# Editing a minibinder against a MalT-like TPR protein

A tyrosine stands out among the hydrophobic and charged side chains of this mostly helical site, offering both a ring to pack against and a hydroxyl for hydrogen bonding. It belongs to the target, a MalT-like TPR region domain-containing protein from Burkholderiales.

Target sequence: MATWTAFPYAGDYNFDSDSVKKNWARLHIGDLEPLPKDRALLQAWAHFHNGDFQKAVTLGQSLGLTGLNVANKAMCVYASYLEKHESRRQALFKEVAEQAEKQLEQDATNFNARYLRAYALSRYSQSISVAKALAQGLGATIKADLEDVIRQQPKHLDAHVALGSFHAEVIDKVGNLIGAMAYGANKDIGLNLFTKAVQLNMQSAFCMLEYAHAMLMLGGEEMMKEASRMYQLAARAKPVDAPERLEVEMAKAELKD

Starting 82-residue minibinder: GKSLKQHFEDDQWTDEQVKDALMRMYKKLRQQLIDAGASGATLDQLKRLFQALFDEDDTGISPFADYDPRNLFKFYKKRARQ

The two are predicted to dock like this:
Amino acid sequence: MATWTAFPYAGDYNFDSDSVKKNWARLHIGDLEPLPKDRALLQAWAHFHNGDFQKAVTLGQSLGLTGLNVANKAMCVYASYLEKHESRRQALFKEVAEQAEKQLEQDATNFNARYLRAYALSRYSQSISVAKALAQGLGATIKADLEDVIRQQPKHLDAHVALGSFHAEVIDKVGNLIGAMAYGANKDIGLNLFTKAVQLNMQSAFCMLEYAHAMLMLGGEEMMKEASRMYQLAARAKPVDAPERLEVEMAKAELKD
Amino acid sequence: GKSLKQHFEDDQWTDEQVKDALMRMYKKLRQQLIDAGASGATLDQLKRLFQALFDEDDTGISPFADYDPRNLFKFYKKRARQ
């Protein structure tokens, strides 16, 4: 693999197999990932939570299909927050979507494989033209995946956020009427999904960041006060791991003049 | 829907394939609006959207690229200072 950009706060998070297991419920409040029994898989998750994303990918992929949730999540976090080259981000999201599809062929109930497929497809669709995204029908797959995750796991916070963002992005691109007809997008449904995500964890920086983006996509400049409040809430969150730290620091960066 | 492998392996949806898919979508949505009693203004809005999509595909120049939605907060902050 090419050399990845290092996590900027190396050393701040030092989970091992035992401490990641001890803290599992808090670390996975957003995705409800089942606690692994396999110690090597726990170590891959420890790498992920420490910000050693390339190590998490390498170890996760070496474990076969059972290691792809941690590998794919590490690829998504790295691509979303640390990779600066658009072509490299696009390649990583394509790889996540393809690996998650293989997982789902073997186990259609793997709800985080389904979530990660939808997340990666969302980011990929942002990197291609609106004409191509519409023609390829990627939005239907994204919506169906996220709805299935929530149906299987009603407390899956991250899927509520991603589906809320889906509604906002579609409406921003094509408007309420056409968004509703083409993809079933709806402003009130999108906003309600963010409200439910807040109820599931009032301190989710991921939720606050995406909610701020959605407020501006749906409501425009008049929503700046509310969006600013969401960024401030995200910036004040106390991160427990490396992915949360990246989300908090992104919110701080958005607030800087 | 289509498999992800087909989307990525094709990588180069031809302009013809994109236009065919968009035309089928346009015709379907237009008929749904007519059946629902939509105004002529609404039908014109649909036509203009799809014309913009066809123009984007023909030229490679997006009519939607005037701003990056991920940067809306910073965009609006900068505008408010002026």
């Amino acid at each position: 693999m090419a050399t990845w950009t290092a996590f900027p706060y190396a050393g701040d998070y030092n989970f091992d197999s035992d401490s990641v297991k001890k803290n599992w419920a808090r670390l996975h409040i957003g995705d409800l990932e089942p606690l692994p029994k396999d110690r090597a898989l726990l170590q891959a998750w420890a790498h992920f939570h420490n910000g050693d994303f390339q190590k998490a990918v390498t170890l996760g992929q070496s474990l076969g299909l059972t290691g792809l949730n941690v590998a794919n999540k590490a690829m998504c976090v790295y691509a979303s927050y640390l990779e600066k080259h658009e072509s490299r981000r696009q390649a990583l999201f394509k790889e996540v979507a393809e690996q998650a599809e293989k997982q789902l062929e073997q186990d259609a109930t793997n709800f985080n494989a389904r979530y990660l497929r939808a997340y990666a497809l969302s980011r990929y669709s942002q990197s291609i033209s609106v004409a191509k995204a519409l023609a390829q029908g990627l939005g239907a797959t994204i919506k169906a995946d996220l709805e299935d995750v929530i149906r299987q796991q009603p407390k899956h916070l991250d899927a509520h956020v991603a589906l809320g963002s889906f509604h906002a992005e579609v409406i921003d691109k094509v408007g309420n009427l056409i968004g509703a007809m083409a993809y079933g997008a709806n402003k009130d449904i999108g906003l309600n999904l963010f409200t439910k995500a807040v109820q599931l964890n009032m301190q989710s920086a991921f939720c606050m960041l995406e909610y701020a983006h959605a407020m501006l996509m749906l409501g425009g400049e008049e929503m700046m006060k509310e969006a600013s409040r969401m960024y401030q809430l995200a910036a004040r969150a106390k991160p427990v791991d490396a992915p949360e730290r990246l989300e908090v620091e992104m919110a701080k960066a958005e607030l800087k003049d | 829907g289509k498999s992800l492998k087909q989307h990525f392996e094709d990588d180069q949806w031809t302009d013809e394939q994109v236009k065919d898919a968009l035309m089928r979508m346009y015709k379907k949505l237009r008929q749904q609006l007519i059946d629902a009693g939509a105004s002529g203004a609404t039908l014109d809005q649909l036509k203009r959207l799809f014309q913009a999509l066809f123009d984007e595909d023909d030229t490679g120049i997006s009519p939607f690229a005037d701003y990056d939605p991920r940067n809306l907060f910073k965009f609006y902050k900068k505008r408010a200072r002026q």

All structures and binding effects here are computed and would need confirming by experiment. Each variant is compared with the parent sequence, the best design up to that point.

## L49E

Does binding get better or worse with L49E?

Result: Better, the prediction says. In binder helix 3, leucine touches only target I178. Glutamate lies against target G175, L177 and I178 and hydrogen-bonds to the backbone of N176, L177 and I178. These three begin a helix, whose exposed amide groups probably welcome an acceptor. L49E is carried forward.

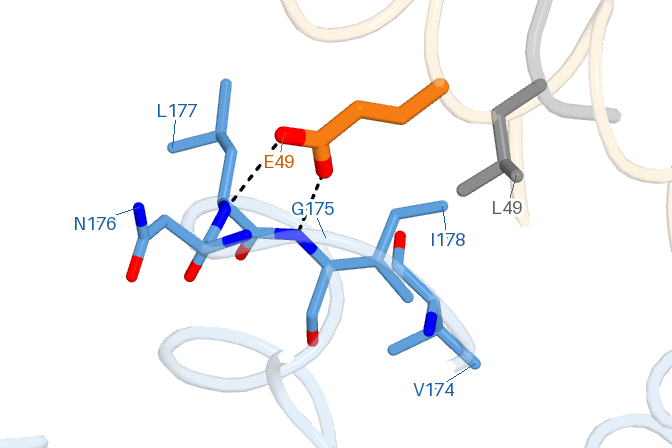
L49E, with the old side chain gray, the new one orange and target residues V174 to I178 blue. Each close-up shows one of several predicted models, with close polar atoms joined by dashes; the description keeps to bonds found in a majority of the models.

## L4V

L4V: keep or toss?

Result: Keep; predicted binding improves. In binder helix 1, both side chains meet target A97, E98 and E101. Valine trades target L121 for R117, and its backbone hydrogen-bonds to E101. Binder H7 also gains a bond to target Q136, so the smaller residue may let the helix settle better.

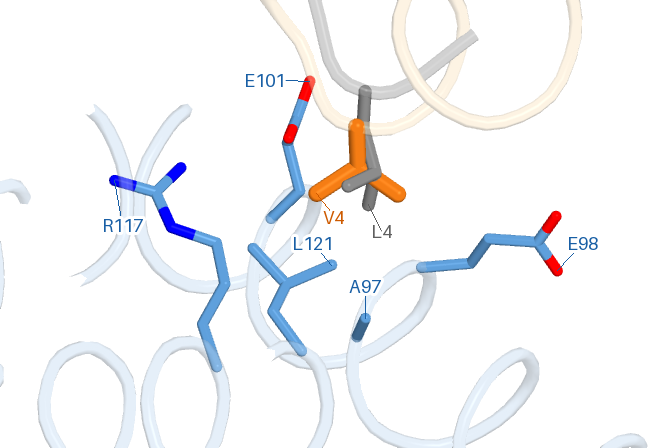
L4V beside target A97, E98, E101, R117 and L121.

## Y76K

Is there reason to worry about binding with Y76K?

Result: No, it seems to leave predicted binding alone. The tyrosine in binder helix 4 rests on target L216, G220, E221 and M224, whereas lysine finds no lasting partner and the binder shifts. The contacts do not explain why this costs so little. Y76 stays.

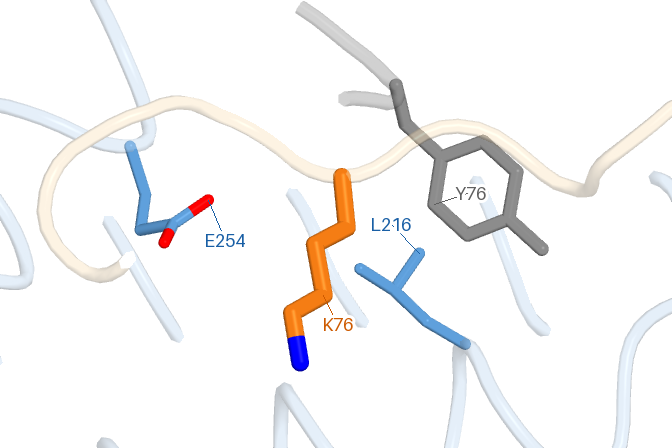
Y76K near target L216 and E254, with the old binder laid onto the new pose.

## K77Y

What happens to binding if K77Y is introduced?

Result: Computed binding stays about the same. The lysine in binder helix 4 forms a salt bridge with target D257 and bonds to the backbone of target E254, L255 and K256. Tyrosine holds none of these, suggesting that they add little overall, perhaps because water competes for them. K77 stays.

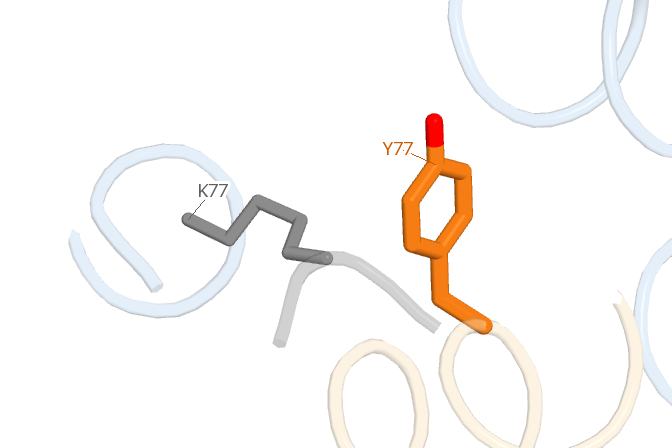
K77Y, with the old binder superimposed on the new pose.

## W13N

Does W13N improve binding, or is it a liability?

Result: Neither; it is predicted to be neutral. Tryptophan, in a binder loop, covers target A135 and Q136, while asparagine only grazes target K132. The large ring appears dispensable, but the edit is not adopted.

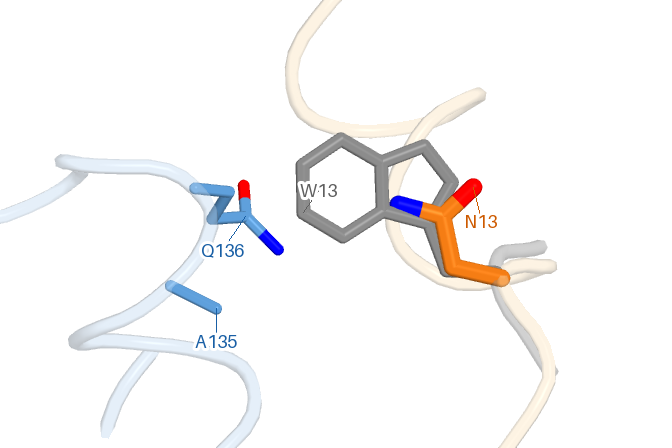
W13N beside target A135 and Q136.

## V4I + E49F

Is the V4I + E49F variant a better binder than the parent sequence?

Result: No, it is predicted to be far poorer. Isoleucine keeps the contacts of binder V4 and adds target L121. Phenylalanine reaches target L134, V174 and I178 but cannot make glutamate's hydrogen bonds to the target backbone. That loss is the likelier cause, although this variant does not separate the edits. Both are dropped.

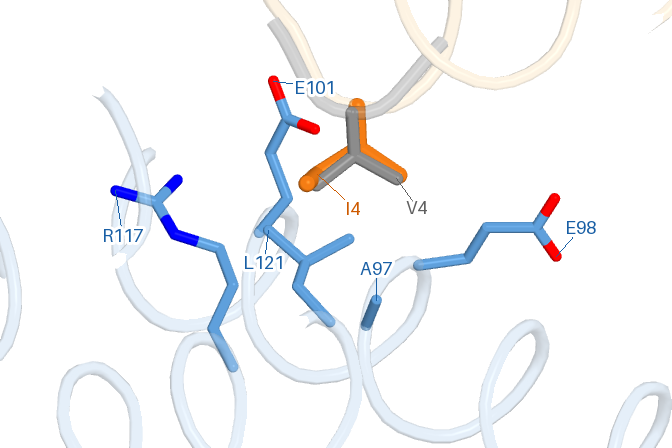
V4I among target A97, E98, E101, R117 and L121.

## A21V + L72V

Is binding worse or better with A21V + L72V?

Result: It is expected to be better. In binder helix 2, V21 sits against target A135, which alanine hardly reaches. In helix 4, V72 keeps target H213, gives up L216 and M217, and bonds through its own backbone to target E254, as binder F73 now does too. Either a filled gap or a reseated helix could account for the gain. Both edits are carried forward.

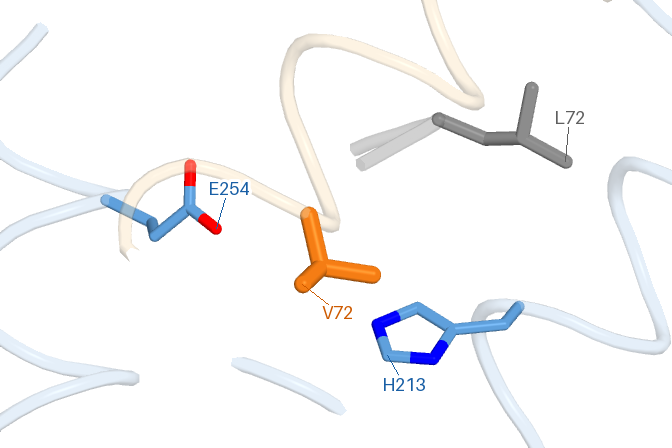
L72V near target H213 and E254, with the old binder overlaid on the new pose.

## F64Y

Should F64Y be kept or tossed?

Result: Either; modelled binding is essentially unaffected. In a binder loop, phenylalanine touches target V130 and K173. Tyrosine keeps K173, loses V130 and hydrogen-bonds to target D172, possibly an even exchange of packing for a polar bond. The parent sequence retains F64.

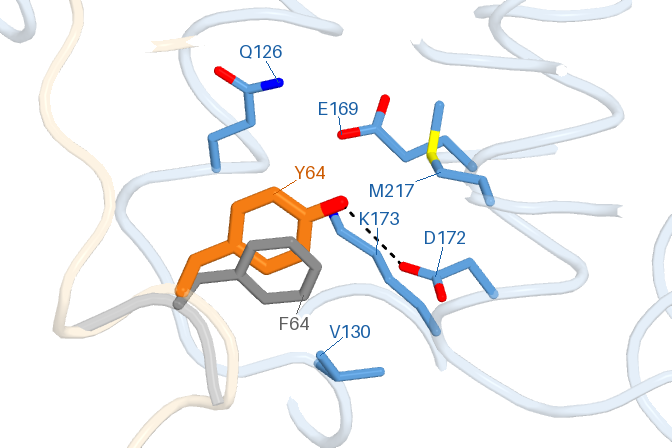
F64Y with nearby target residues, including V130, D172 and K173.

## P69Q

Should P69Q raise concerns about binding?

Result: No, little change is predicted. The proline in this binder loop skims target R89 and M250, while glutamine hydrogen-bonds to the backbone of target S80. Greater loop flexibility may offset the new bond. P69 stays.

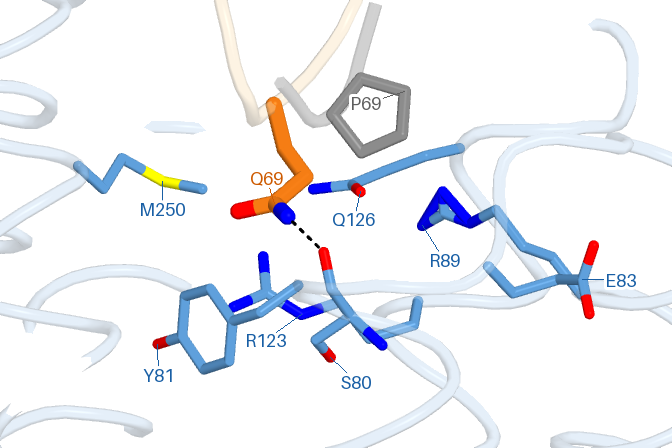
P69Q with nearby target residues, including S80, R89 and M250.

## E49Q

How does binding respond to E49Q?

Result: Predicted binding stays put. Like glutamate, glutamine lies against target G175, L177 and I178 and bonds to the backbone of the last two. It also hydrogen-bonds to target N176. Accepting hydrogen bonds at this helix end therefore seems to matter more than carrying a charge. E49 stays.

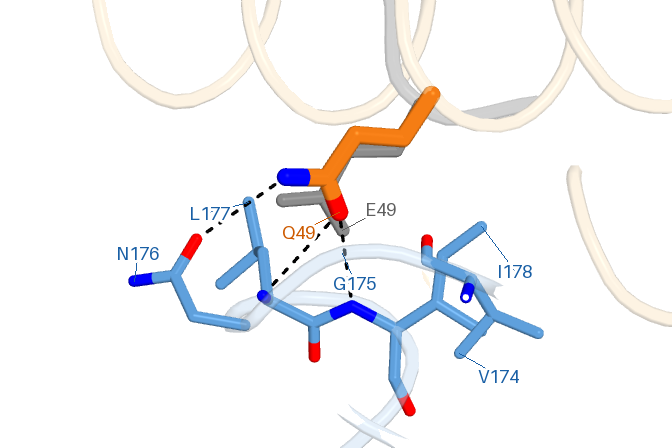
E49Q beside target V174 to I178.

## R70Y + Y76Q

Is R70Y + Y76Q an improvement or a liability?

Result: Neither; the pair is computed to be neutral. Binder loop residue R70 only brushes target K84 and E254, whereas tyrosine settles on target S80, Y81 and M250. In helix 4, glutamine loses the hold that Y76 has on target L216 and M217. A gain and a loss may cancel, or both may be unimportant. Neither edit is kept.

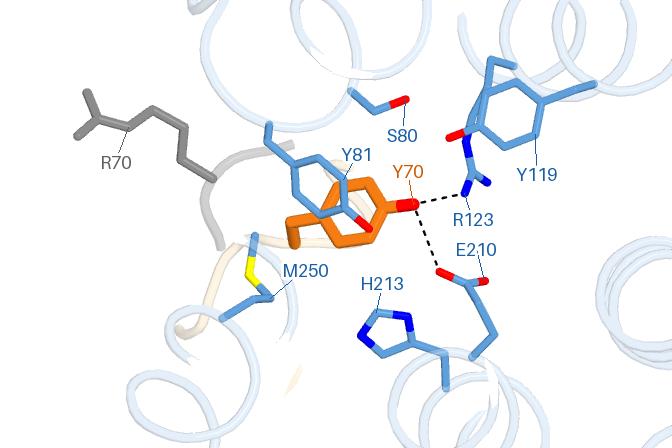
R70Y near target residues including S80, Y81 and M250, with the old binder laid onto the new pose.

## E49M

Does the E49M variant bind better than the parent sequence?

Result: No, it is modelled as a poorer binder. Methionine touches the same target residues as glutamate, G175, L177 and I178, but makes no hydrogen bonds to their backbone. Since glutamine matches glutamate and leucine falls short, packing alone is probably not enough here. E49 is retained.

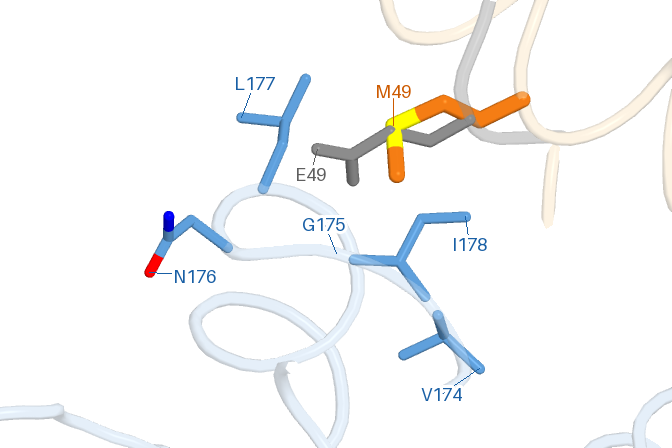
E49M beside target V174 to I178.

## F8L

With F8L, is the binder's hold on the target weaker or stronger?

Result: Most likely neither, by prediction. In binder helix 1, phenylalanine spans target K94, A97, E98, L121 and Y124. Leucine keeps K94, E98 and Y124, so a smaller hydrophobic side chain apparently suffices. F8 stays.

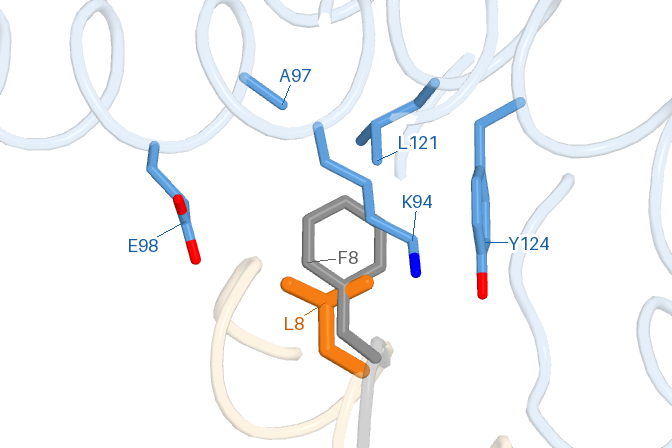
F8L among target K94, A97, E98, L121 and Y124.

## H7I + P69R

H7I + P69R: keep or toss, as far as binding goes?

Result: Toss; predicted binding worsens. In binder helix 1, histidine hydrogen-bonds to target Q136 and T141, while isoleucine offers only nonpolar contact with target L121 and L138. In the loop, arginine goes beyond proline's light contacts, forming a salt bridge with target E210 and a hydrogen bond to H213, but it also approaches the positive target R123. Lost hydrogen bonds, charge repulsion or both could be responsible.

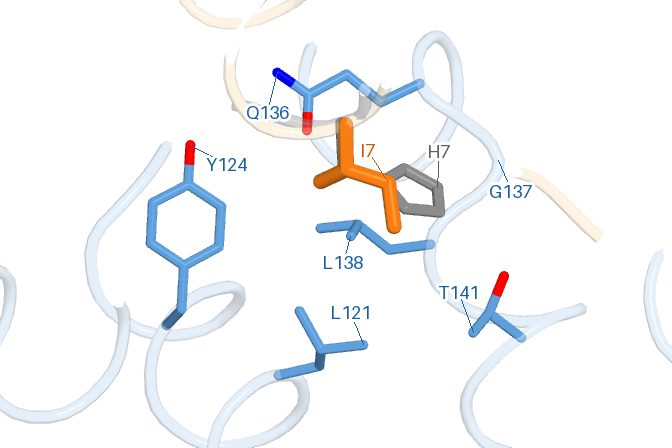
H7I with nearby target residues, including L121, Q136, L138 and T141.

## F73M

Is F73M a cause for worry?

Result: No, it is expected to enhance binding. In binder helix 4, methionine keeps phenylalanine's packing against target L216 and Y231 and its backbone bond to target E254, but no longer presses on S228 or E254. A flexible chain may fit more comfortably than a rigid ring, though the contacts alone do not explain the gain. F73M is carried forward.

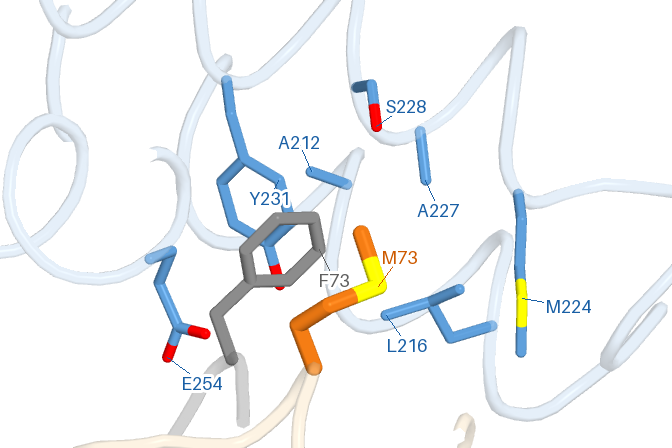
F73M with nearby target residues, including L216, S228, Y231 and E254.

## D11N

What does introducing D11N do to binding?

Result: Modelled binding holds roughly steady. In binder helix 1, both residues hydrogen-bond to target Y124 and, through their backbone, to target K132. Asparagine adds a bond to target Q136, while binder F8 loses touch with target L121. The negative charge seems unnecessary, but D11 stays.

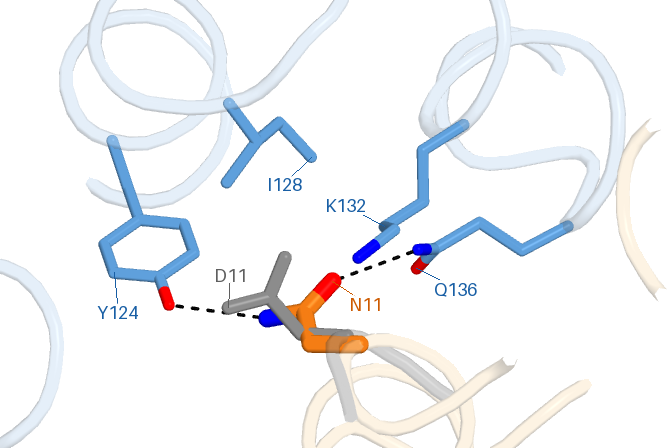
D11N beside target Y124, I128, K132 and Q136.

## L4V + A21V + L49E + L72V + F73M

The best design of the series carries these five edits. It is predicted to bind far better than the start, and its interface is modelled with confidence.

Final sequence: GKSVKQHFEDDQWTDEQVKDVLMRMYKKLRQQLIDAGASGATLDQLKREFQALFDEDDTGISPFADYDPRNVMKFYKKRARQ

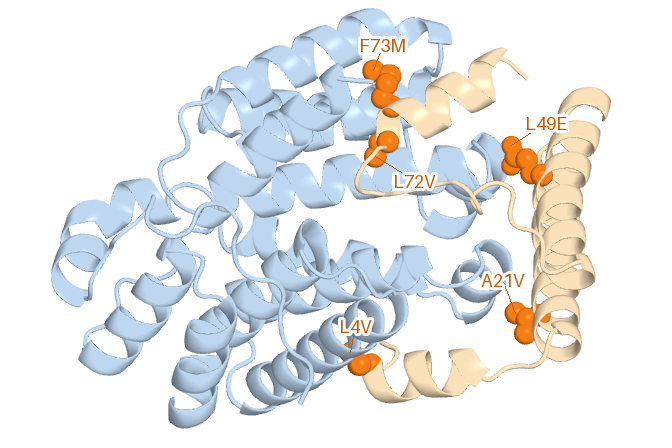
The final complex, with the target pale blue, the binder pale orange and side chains that differ from the start as orange spheres.

## What this target wants from a binder

The predictions most clearly favor a hydrogen-bond acceptor, glutamate or glutamine, at binder position 49, facing the start of the target helix at N176 to I178. They also favor valine over leucine at binder position 4 and methionine over phenylalanine at 73. Valines at 21 and 72 are favored as a pair, with their separate shares unknown.

In the final model, binder H7 and D11 hydrogen-bond to the target, and binder E56 bonds to the backbone of target V130 and A131. Binder V18, L22 and L53 cover the target stretch from V130 to A135, while binder L29, L33 and L46 cover target L177 and M181. Of these binder residues, only H7 and D11 are varied, so the roles of the rest are inferred from structure.

The edits tried at binder positions 8, 11, 13, 64, 70, 76 and 77 leave predicted binding about level, as does P69Q, so an extra contact is no guarantee of improvement. The predictions argue against hydrophobic side chains at position 49, and against combining the loss of histidine at 7 with an arginine at 69, close to target R123.